Antibody designs against a CDGSH-type iron-binding zinc finger

The target is a CDGSH-type iron-binding zinc finger from Actinomycetota, possibly one domain of a larger protein.

Target sequence (its residues carry no prefix): MIGPEESVTITAYPDGPLLVRGAAVIENSDGEPIPVSRRTVALCRCGLSTIKPFCDGTHKASGFRTDV

Starting antibody Fv (heavy chain H:, light chain L:, each numbered sequentially): VH: QVQLVQSGAEVKKPGSSVKVSCKASGGSIDDYLISWVRQAPGQGLEWMGWIVPIYSMTNYAQKFQGRVIITADESSNTAYMELNSLKSEDTAVYYCAKRNIFNPDYESSDYNVALDIWGQGTMVTVSS VL: DIVLTQTPLSLPVSLGDQASISCRSSQSVEFAPGLYLFHWYLQKPGQSPKLLIYKVSNRFSGVPDRFSGSGSGTDFTLKISRVEAEDLGVYFCSQLSKDPTITFGAGTKLELK

In silico complex, binder last:
């Protein structure tokens, strides 16, 4: 039941997280929805976040790069 | 300037519960990981757990698992820590402290990965 | 379980002295290659802790340059080049290397002789 304006986009930000915008449902490993009160969700790509799967800014602290 | 203001001191009997509040000003708790840290009289600092309000995520130190409940109310910009089944050894000053988490809607946040702002502390005394 | 051992536990000084505080961990606290989530806090009498040094050697905003931090692996040091009265209090080291557990040293009390 998702129309074009309800689509989900995922942006691979350079040297940073995956940004998820739209009506996405993020689930934990048990398949349970994780409630999110923000329109844009940042998912960890650097593997170093202390709040996985979400980005806590550790990619900046570690100098994470996507072009190396 | 970001500030964390905590609720006032409490005196409790063993077996009861306490709920301490931590209200943020000058910033939104949706941008923070809020940790709770306690300090018994004359003792060091002990991490209890954290909450990330925007993702509804909590994590508790194993010692407190089952006794502590950390919550947040985004509309009042306030985090809470509830400690149940109080014992005399729970007498301590309870601090909330925050660090920034990544906000994709704007830059300029300092991601020092440390507890950079602390509340003033809440003394909880457990005595019969 | 990672233990942070601070030495000394009490450090009596005269104003103007150089002070050095050690924090050693029971195992390496490297969070990621070249990255230590290792911090120093100062708790002045009757106050809450305040961030002093983050990520080993970075001074937090408003912290005077007489404070410096160094170290890697298991050995970390906080130095104060010239102690002032406002520096008196208890210094705590902290680390995060095994998510999510933050641990703190027992503290070093910097006090007047």
């Amino acid at each position: 039941m998702i129309g074009p304006e309800e689509s989900v986009t995922i942006t691979a930000y350079p040297d940073g997280p995956l940004l998820v915008r739209g009506a996405a449902v993020i689930e934990n490993s048990d398949g349970e929805p994780i409630p999110v009160s923000r329109r844009t969700v940042a998912l960890c790509r650097c593997g170093l976040s202390t709040i996985k799967p979400f980005c806590d800014g550790t990619h900046k602290a570690s100098g994470f790069r996507t072009d190396v | 300037q970001v500030q964390l203001v905590q609720s006032g001191a409490e005196v409790k009997k063993p077996g009861s519960s306490v709920k301490v509040s931590c209200k943020a000003s000058g910033g939104s708790i949706d941008d923070y990981l809020i940790s709770w840290v306690r300090q018994a009289p004359g003792q060091g600092l002990e991490w209890m757990g954290w909450i990330v309000p925007i993702y509804s995520m909590t994590n508790y130190a194993q010692k407190f698992q089952g006794r502590v409940i950390i919550t947040a109310d985004e509309s009042s910009n306030t985090a809470y820590m509830e400690l149940n089944s109080l014992k005399s050894e729970d007498t301590a000053v309870y601090y909330c402290a925050k660090r920034n988490i990544f906000n994709p809607d704007y830059e300029s946040s300092d991601y020092n990965v440390a507890l950079d702002i602390w509340g003033q502390g809440t003394m909880v005394t457990v005595s019969s | 379980d990672i233990v942070l051992t601070q030495t000394p536990l009490s450090l009596p000084v005269s104003l103007g002295d150089q002070a050095s505080i050690s924090c050693r961990s029971s195992q390496s606290v490297e969070f990621a290659p070249g990255l230590y989530l290792f911090h120093w806090y100062l708790q002045k009498p009757g106050q809450s802790p305040k961030l002093l040094i983050y990520k080993v050697s970075n001074r937090f905003s408003g912290v005077p340059d007489r404070f410096s931090g160094s170290g890697s692996g298991t050995d970390f040091t906080l130095k104060i080049s010239r102690v002032e009265a406002e520096d008196l209090g208890v210094y705590f080291c902290s680390q995060l290397s095994k998510d999510p557990t933050i641990t703190f040293g027992a503290g070093t009390k910097l006090e007047l002789k």

Nothing here was tested at the bench, and all structures and effects on binding are computed predictions.

1. What happens when H:arginine 99 to histidine is paired with H:phenylalanine 102 to histidine? H:Arg99 hydrogen-bonds to Thr50 and forms a salt bridge with Asp56. H:Phe102 rests against Pro17, Ala42, Cys55, Asp56 and His59, and makes a backbone hydrogen bond to Arg38. Predicted binding is reduced, so the starting design remains the current lead. The complex cannot be modelled reliably, which leaves the new contacts unknown. Histidine is shorter than arginine and usually uncharged, and it is smaller and more polar than phenylalanine, so either swap could be responsible.

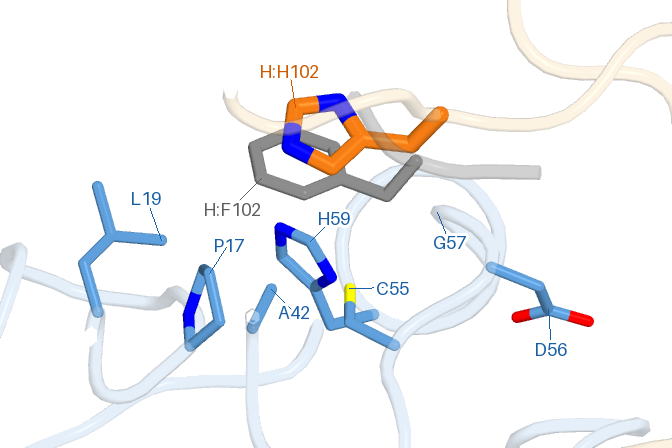
H:phenylalanine 102 to histidine is shown with Pro17, Leu19, Ala42, Cys55, Asp56, Gly57 and His59, with the old side chain in gray, the new one in orange and the target in blue. Throughout, dashed lines are the polar contacts of just the one model drawn; only those that persist from model to model count as bonds in the text.

2. How does the antibody respond to L:alanine 32 to glycine with L:proline 33 to glutamate? In the first light-chain loop, L:Ala32 leans on Leu48, while L:Pro33 has no lasting contact with the target. Predicted binding is essentially unchanged, and neither swap is kept. L:Gly32 only grazes Leu48 and L:Glu33 finds no partner, although L:Leu35 now meets Ala61 and L:Pro100 meets Thr50. The alanine's methyl contact seems minor, or else these additions make up for it.

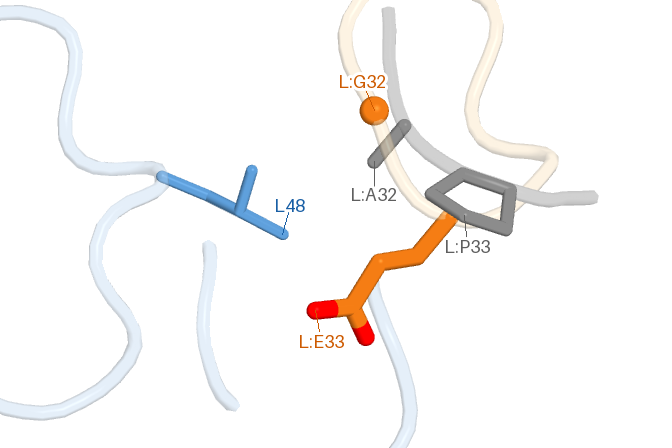
L:alanine 32 to glycine and L:proline 33 to glutamate are shown with Leu48.

3. What follows from H:tyrosine 111 to threonine together with L:leucine 35 to tyrosine? H:Tyr111 lies against Gly57 and Lys60, and L:Leu35 touches Ser62 in the target's short helix. There is no clear predicted gain or loss, and the current lead stands. H:Thr111 loses hold of the target, while the larger L:Tyr35 spans Leu48, Thr58, Ala61 and Ser62. H:Arg99 also settles against Asp56, and H:Ser108 against Lys60. Removing a ring from one chain and adding one to the other may roughly cancel out.

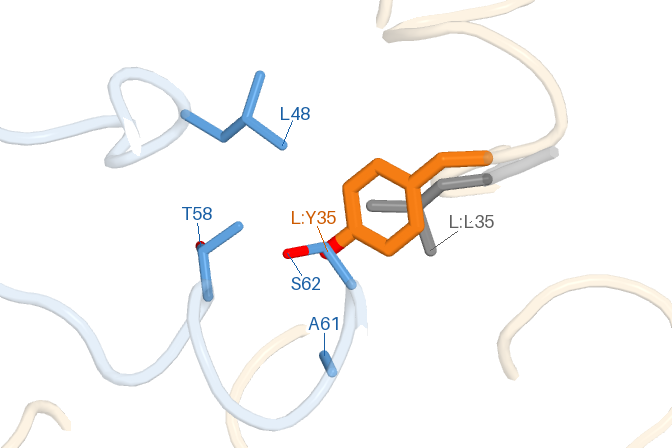
L:leucine 35 to tyrosine is shown with Leu48, Thr58, Ala61 and Ser62.

4. What does H:aspartate 30 to asparagine do on its own? H:Asp30, in the first heavy-chain loop, makes a backbone hydrogen bond to Arg38. Predicted affinity stays about level, and the swap is set aside. H:Asn30 makes the same bond, while H:Ser56 slips away from Pro35. A bond made through the backbone need not depend on side-chain charge, which probably explains the tolerance.

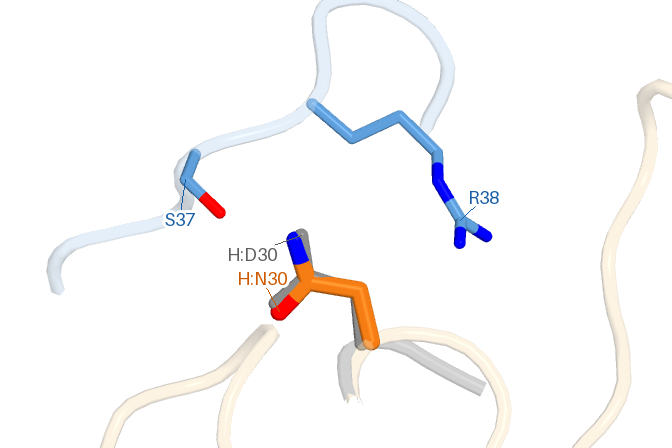
H:aspartate 30 to asparagine is shown with Ser37 and Arg38.

5. How does a design with H:phenylalanine 102 to leucine and L:leucine 96 to phenylalanine fare? H:Phe102 occupies the patch formed by Pro17, Ala42, Cys55, Asp56 and His59, and L:Leu96 sits against Thr50. The pair is predicted to weaken binding and is dropped. No dependable binding arrangement emerges. Leucine may cover the patch less well than a flat ring, or phenylalanine may crowd Thr50, but this design cannot separate the two.

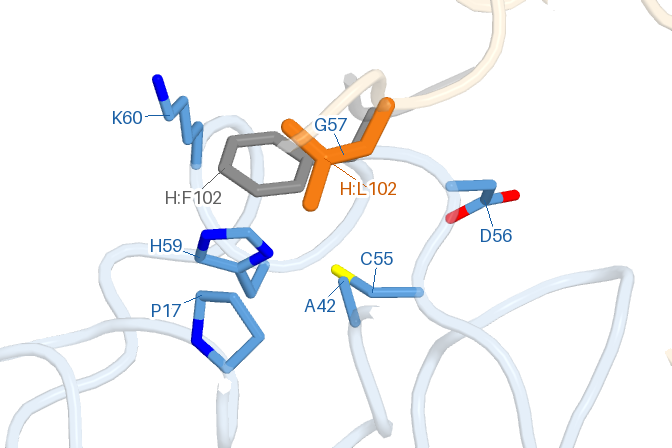
H:phenylalanine 102 to leucine is shown with Pro17, Ala42, Cys55, Asp56, Gly57, His59 and Lys60.

6. What comes of H:serine 56 to asparagine plus H:valine 113 to asparagine? H:Ser56 touches Pro35, and H:Val113 just brushes Ala61. Predicted binding holds about steady, so the current lead is retained. H:Asn56 stays on Pro35, H:Asn113 hydrogen-bonds to Thr58, and H:Phe102 reaches Gly57. However, H:Tyr55 parts from Ile51 and L:Leu35 from Ser62. A new hydrogen bond must repay the cost of displacing water, and the lost packing may offset whatever benefit remains.

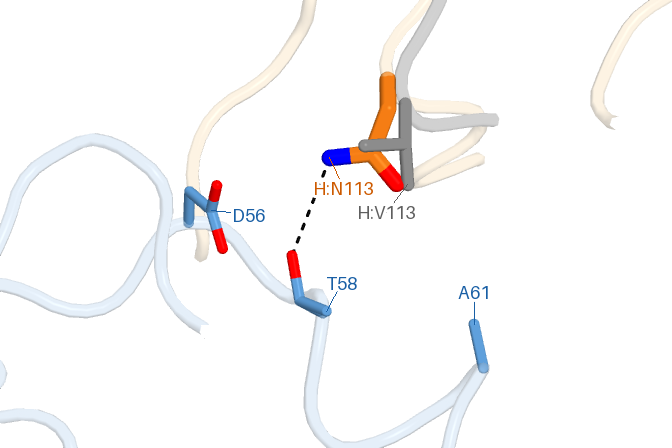
H:valine 113 to asparagine is shown with Asp56, Thr58 and Ala61.

7. What is the effect of H:phenylalanine 102 to tryptophan with L:leucine 37 to tyrosine? H:Phe102, in the third heavy-chain loop, covers the patch around Pro17, Ala42 and Cys55, whereas L:Leu37 makes no persistent contact. Predicted affinity increases, and this design becomes the current lead. H:Trp102 keeps Pro17, Ala42, Cys55 and His59 and extends to Tyr13, Gly57 and Lys60, though the Asp56 packing and the Arg38 bond are not seen here. L:Tyr37 hydrogen-bonds to Thr58 and rests on Ala61. L:Leu35 also picks up Ala61, and L:Pro100 picks up Thr50. The broader ring plausibly fills the patch better, consistent with the histidine and leucine designs, but the tyrosine's grip on the helix could matter as much.

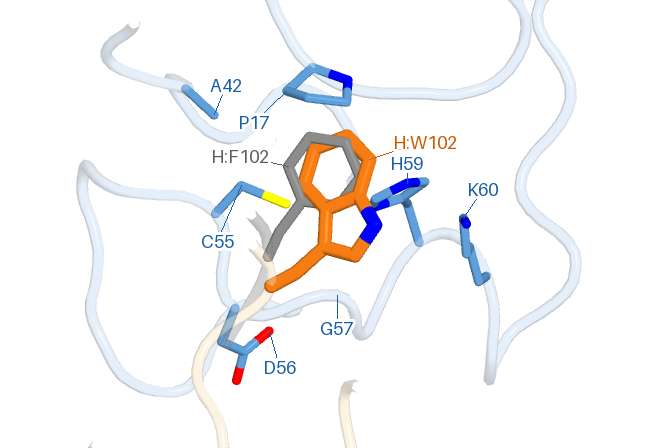
H:phenylalanine 102 to tryptophan is shown with Pro17, Ala42, Cys55, Asp56, Gly57, His59 and Lys60.

8. Where do H:asparagine 103 to threonine, L:phenylalanine 31 to aspartate and L:leucine 35 to isoleucine take the current lead? H:Asn103 lies along Arg38, L:Phe31 covers Leu48, Thr50 and Thr58, and L:Leu35 touches Ala61 and Ser62. The result is a large predicted loss, and none of the swaps is kept. The antibody's placement is too uncertain to read contacts from. One suspect is the aspartate, which puts a small charged group where a ring covered uncharged surface. Threonine and isoleucine both branch close to the backbone and could also disturb their loops.

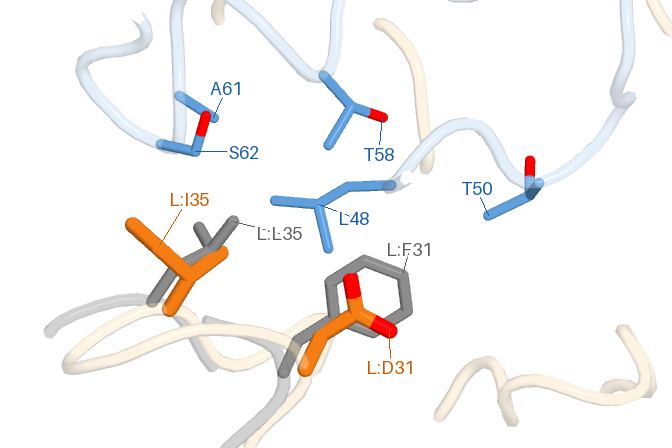
L:leucine 35 to isoleucine and L:phenylalanine 31 to aspartate are shown with Leu48, Thr50, Thr58, Ala61 and Ser62.

9. What results from combining H:methionine 57 to tyrosine, H:proline 104 to threonine and H:tyrosine 111 to lysine? H:Met57 nestles against Ile51 and Phe54, H:Pro104 against Leu19, Thr40 and Ala42, and H:Tyr111 against Gly57. Predicted affinity decreases sharply, leaving the current lead in place. Again there is no trustworthy model of the complex. Tyrosine may fit poorly where methionine could flex, losing proline may loosen the loop carrying H:Trp102, and lysine may be repelled by Lys60. Loss of the H:Tyr111 ring is a less convincing explanation, since design 3 tolerated it, albeit with other contacts added.

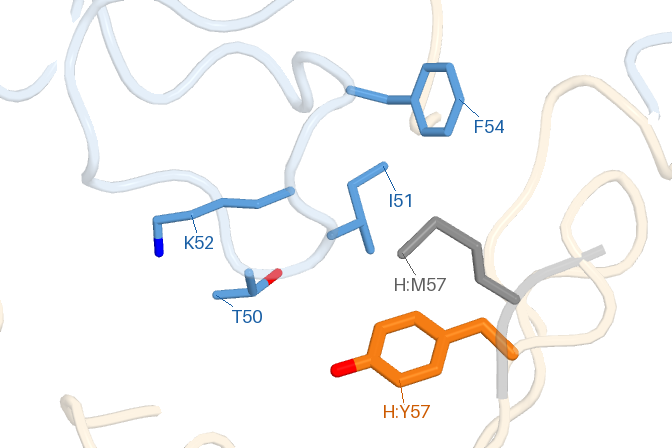
H:methionine 57 to tyrosine is shown with Thr50, Ile51, Lys52 and Phe54.

10. What do H:aspartate 31 to glutamate and H:isoleucine 101 to valine do together? H:Asp31 forms a salt bridge with Arg38, and H:Ile101 touches Ile51 and Asp56. Predicted binding is about the same, and the swaps are not carried forward. H:Glu31 no longer engages the target, and H:Val101 keeps only Ile51. H:Asp105 takes over the bridge to Arg38, while H:Tyr55 trades Val36 for Val41 and a hydrogen bond to the Ala42 backbone. The H:Asp30 bond to Arg38 and the H:Ile54 packing on Ser37 disappear. Arg38 seems able to change acidic partners, which may cushion these losses.

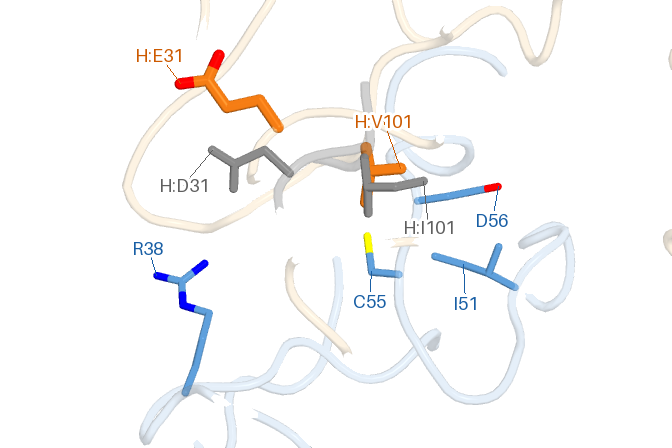
H:isoleucine 101 to valine and H:aspartate 31 to glutamate are shown with Arg38, Ile51, Cys55 and Asp56.

11. What about H:isoleucine 54 to valine alone? In the current lead, this residue of the second heavy-chain loop presses against Ser37 and Arg38. Predicted binding is improved, and the valine design takes over as the current lead. H:Val54 stays against Arg38 and makes a backbone-to-backbone hydrogen bond with Ser37, as the isoleucine did in the starting design. H:Asp30 gains a hydrogen bond to Ser37 too. This single swap owns the gain, probably because a side chain one carbon smaller lets the two loops settle together.

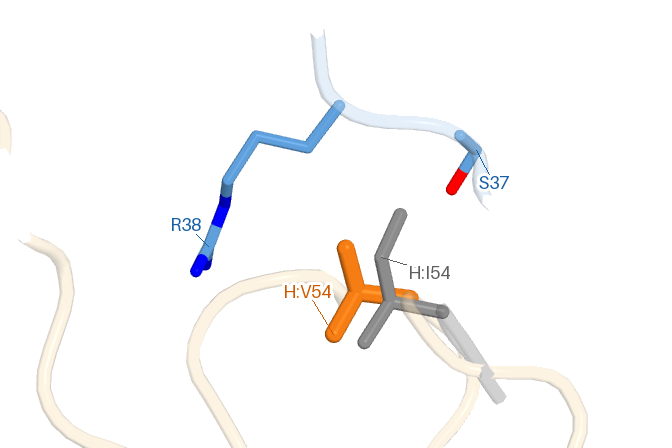
H:isoleucine 54 to valine is shown with Ser37 and Arg38.

12. How do H:proline 53 to leucine and H:serine 56 to phenylalanine play out in the same loop? H:Pro53 skims Ser37, while H:Ser56 touches Pro35 and hydrogen-bonds to its backbone. They are predicted to weaken binding greatly and are discarded. H:Leu53 makes no stable contact, and H:Phe56 lies on Pro35 and Val36 without the hydrogen bond. H:Asp30 loses Ser37, H:Pro104 loses Ala42 and L:Leu35 loses Ala61. Removing the proline may reshape the loop, or the ring may push it out of position. Asparagine at H:56 was tolerated in design 6, so bulk seems a likelier problem there than the loss of serine itself.

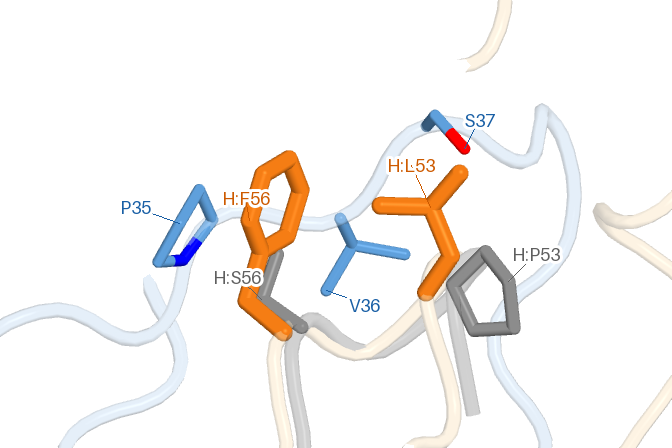
H:serine 56 to phenylalanine and H:proline 53 to leucine are shown with Pro35, Val36 and Ser37.

13. What happens with H:tyrosine 55 to tryptophan and H:asparagine 103 to leucine? H:Tyr55 sits among Val36, Ile51 and Phe54 and hydrogen-bonds to the Ala42 backbone, while H:Asn103 lies along Arg38. Predicted binding is much reduced, and the current lead does not change. H:Trp55 touches Val36, Arg38, Val41 and Phe54 but gives up Ile51 and the Ala42 bond. H:Leu103 stays on Arg38. H:Val52 also leaves Ile51, H:Asp30 loses its bond to Ser37, and H:Trp102 loses a backbone bond with Asp56. Tyrosine's size and hydroxyl may suit this site better, but both designs that replace H:Asn103 suffer large predicted losses, so that swap is also a suspect.

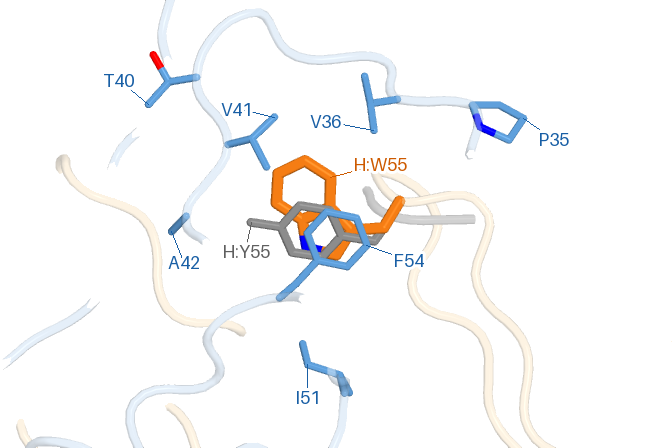
H:tyrosine 55 to tryptophan is shown with Pro35, Val36, Thr40, Val41, Ala42, Ile51 and Phe54.

14. What is the outcome of H:glutamate 107 to proline, H:asparagine 112 to isoleucine and L:lysine 98 to arginine? All three lie in the third loops of their chains, and none is in regular contact with the target. Together they give a predicted gain and enter the current lead. H:Pro107 meets Tyr13, L:Arg98 lightly brushes Gly47 and Leu48, and H:Ile112 remains clear of the target. Proline may stiffen the long loop while offering a nonpolar surface to the tyrosine ring. The new contacts are modest, however, and no one swap can be credited.

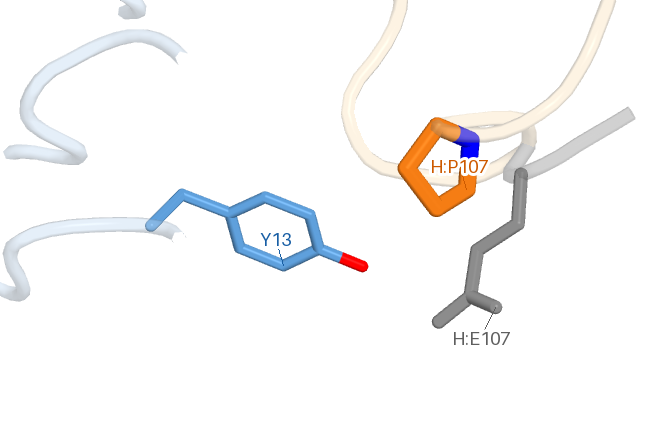
H:glutamate 107 to proline is shown with Tyr13.

15. How does H:aspartate 30 to asparagine behave alongside H:valine 113 to glycine? H:Asp30 now hydrogen-bonds to Ser37 as well as making its backbone bond to Arg38, and H:Val113 has no consistent contact. The pair is predicted to strengthen binding, and both swaps are kept. H:Asn30 retains only the Arg38 bond, H:Gly113 stays off the target, and H:Tyr55 gains a hydrogen bond to Arg38. These contacts do not clearly explain the gain. Asparagine alone made little difference in design 4, which hints that glycine helps the loop adjust, but the surrounding sequence has changed since then.

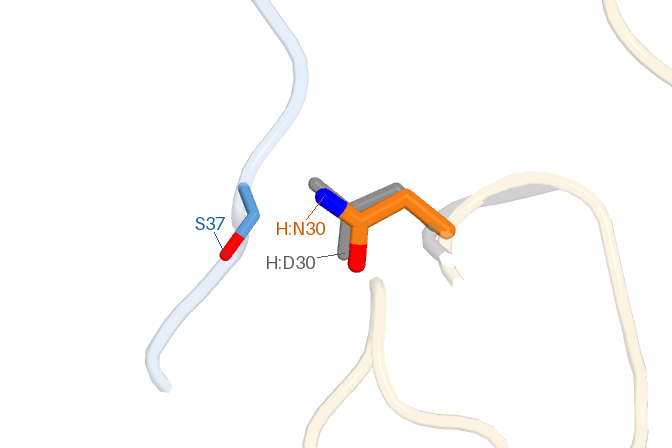
H:aspartate 30 to asparagine is shown with Ser37.

Design 15 is the best overall, with a large predicted gain over the start and a confidently modelled interface. It carries H:Asn30, H:Val54, H:Trp102, H:Pro107, H:Ile112, H:Gly113, L:Tyr37 and L:Arg98.

Its sequence: VH: QVQLVQSGAEVKKPGSSVKVSCKASGGSINDYLISWVRQAPGQGLEWMGWIVPVYSMTNYAQKFQGRVIITADESSNTAYMELNSLKSEDTAVYYCAKRNIWNPDYPSSDYIGALDIWGQGTMVTVSS VL: DIVLTQTPLSLPVSLGDQASISCRSSQSVEFAPGLYYFHWYLQKPGQSPKLLIYKVSNRFSGVPDRFSGSGSGTDFTLKISRVEAEDLGVYFCSQLSRDPTITFGAGTKLELK

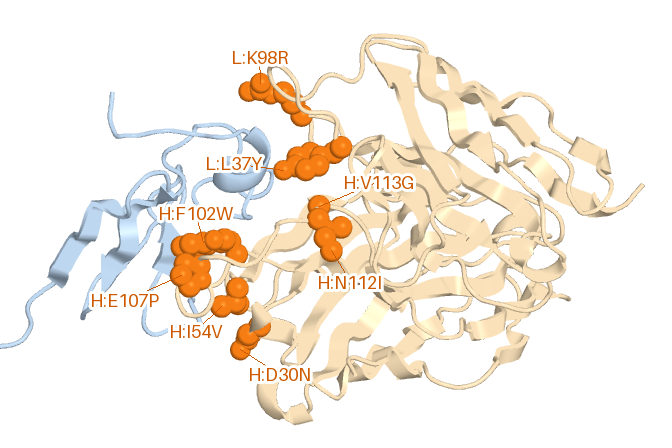
The whole final complex is shown with the target in pale blue, the antibody in pale orange and the side chains that differ from the start as orange spheres.

The predictions favor a broad aromatic side chain at H:102, where tryptophan covers Tyr13, Pro17, Leu19, Ala42, Cys55, Gly57 and His59, with H:Pro104 beside it on Leu19 and Thr40. Around Ile51 and Phe54, they favor nonpolar packing from H:Val52, H:Met57, H:Ile101 and H:Tyr55, which also hydrogen-bonds to the Ala42 backbone. The target loop from Pro35 to Arg38 appears to suit compact partners and hydrogen bonds: valine at H:54, a small polar residue at H:56, H:Asn103 alongside Arg38, and an acid such as H:Asp31 to pair with its charge. Thr50 takes a hydrogen bond from H:Arg99, while L:Phe31 covers Leu48, Thr50 and Thr58, and L:Tyr37 and L:Leu35 hold the helix.

The predictions argue against a smaller residue at H:102, added bulk at H:55 to H:57, a charge in place of L:Phe31, and replacing H:Arg99, H:Asn103 or the prolines at H:53 and H:104. Each of these cautions comes from designs with several swaps, so none is established on its own.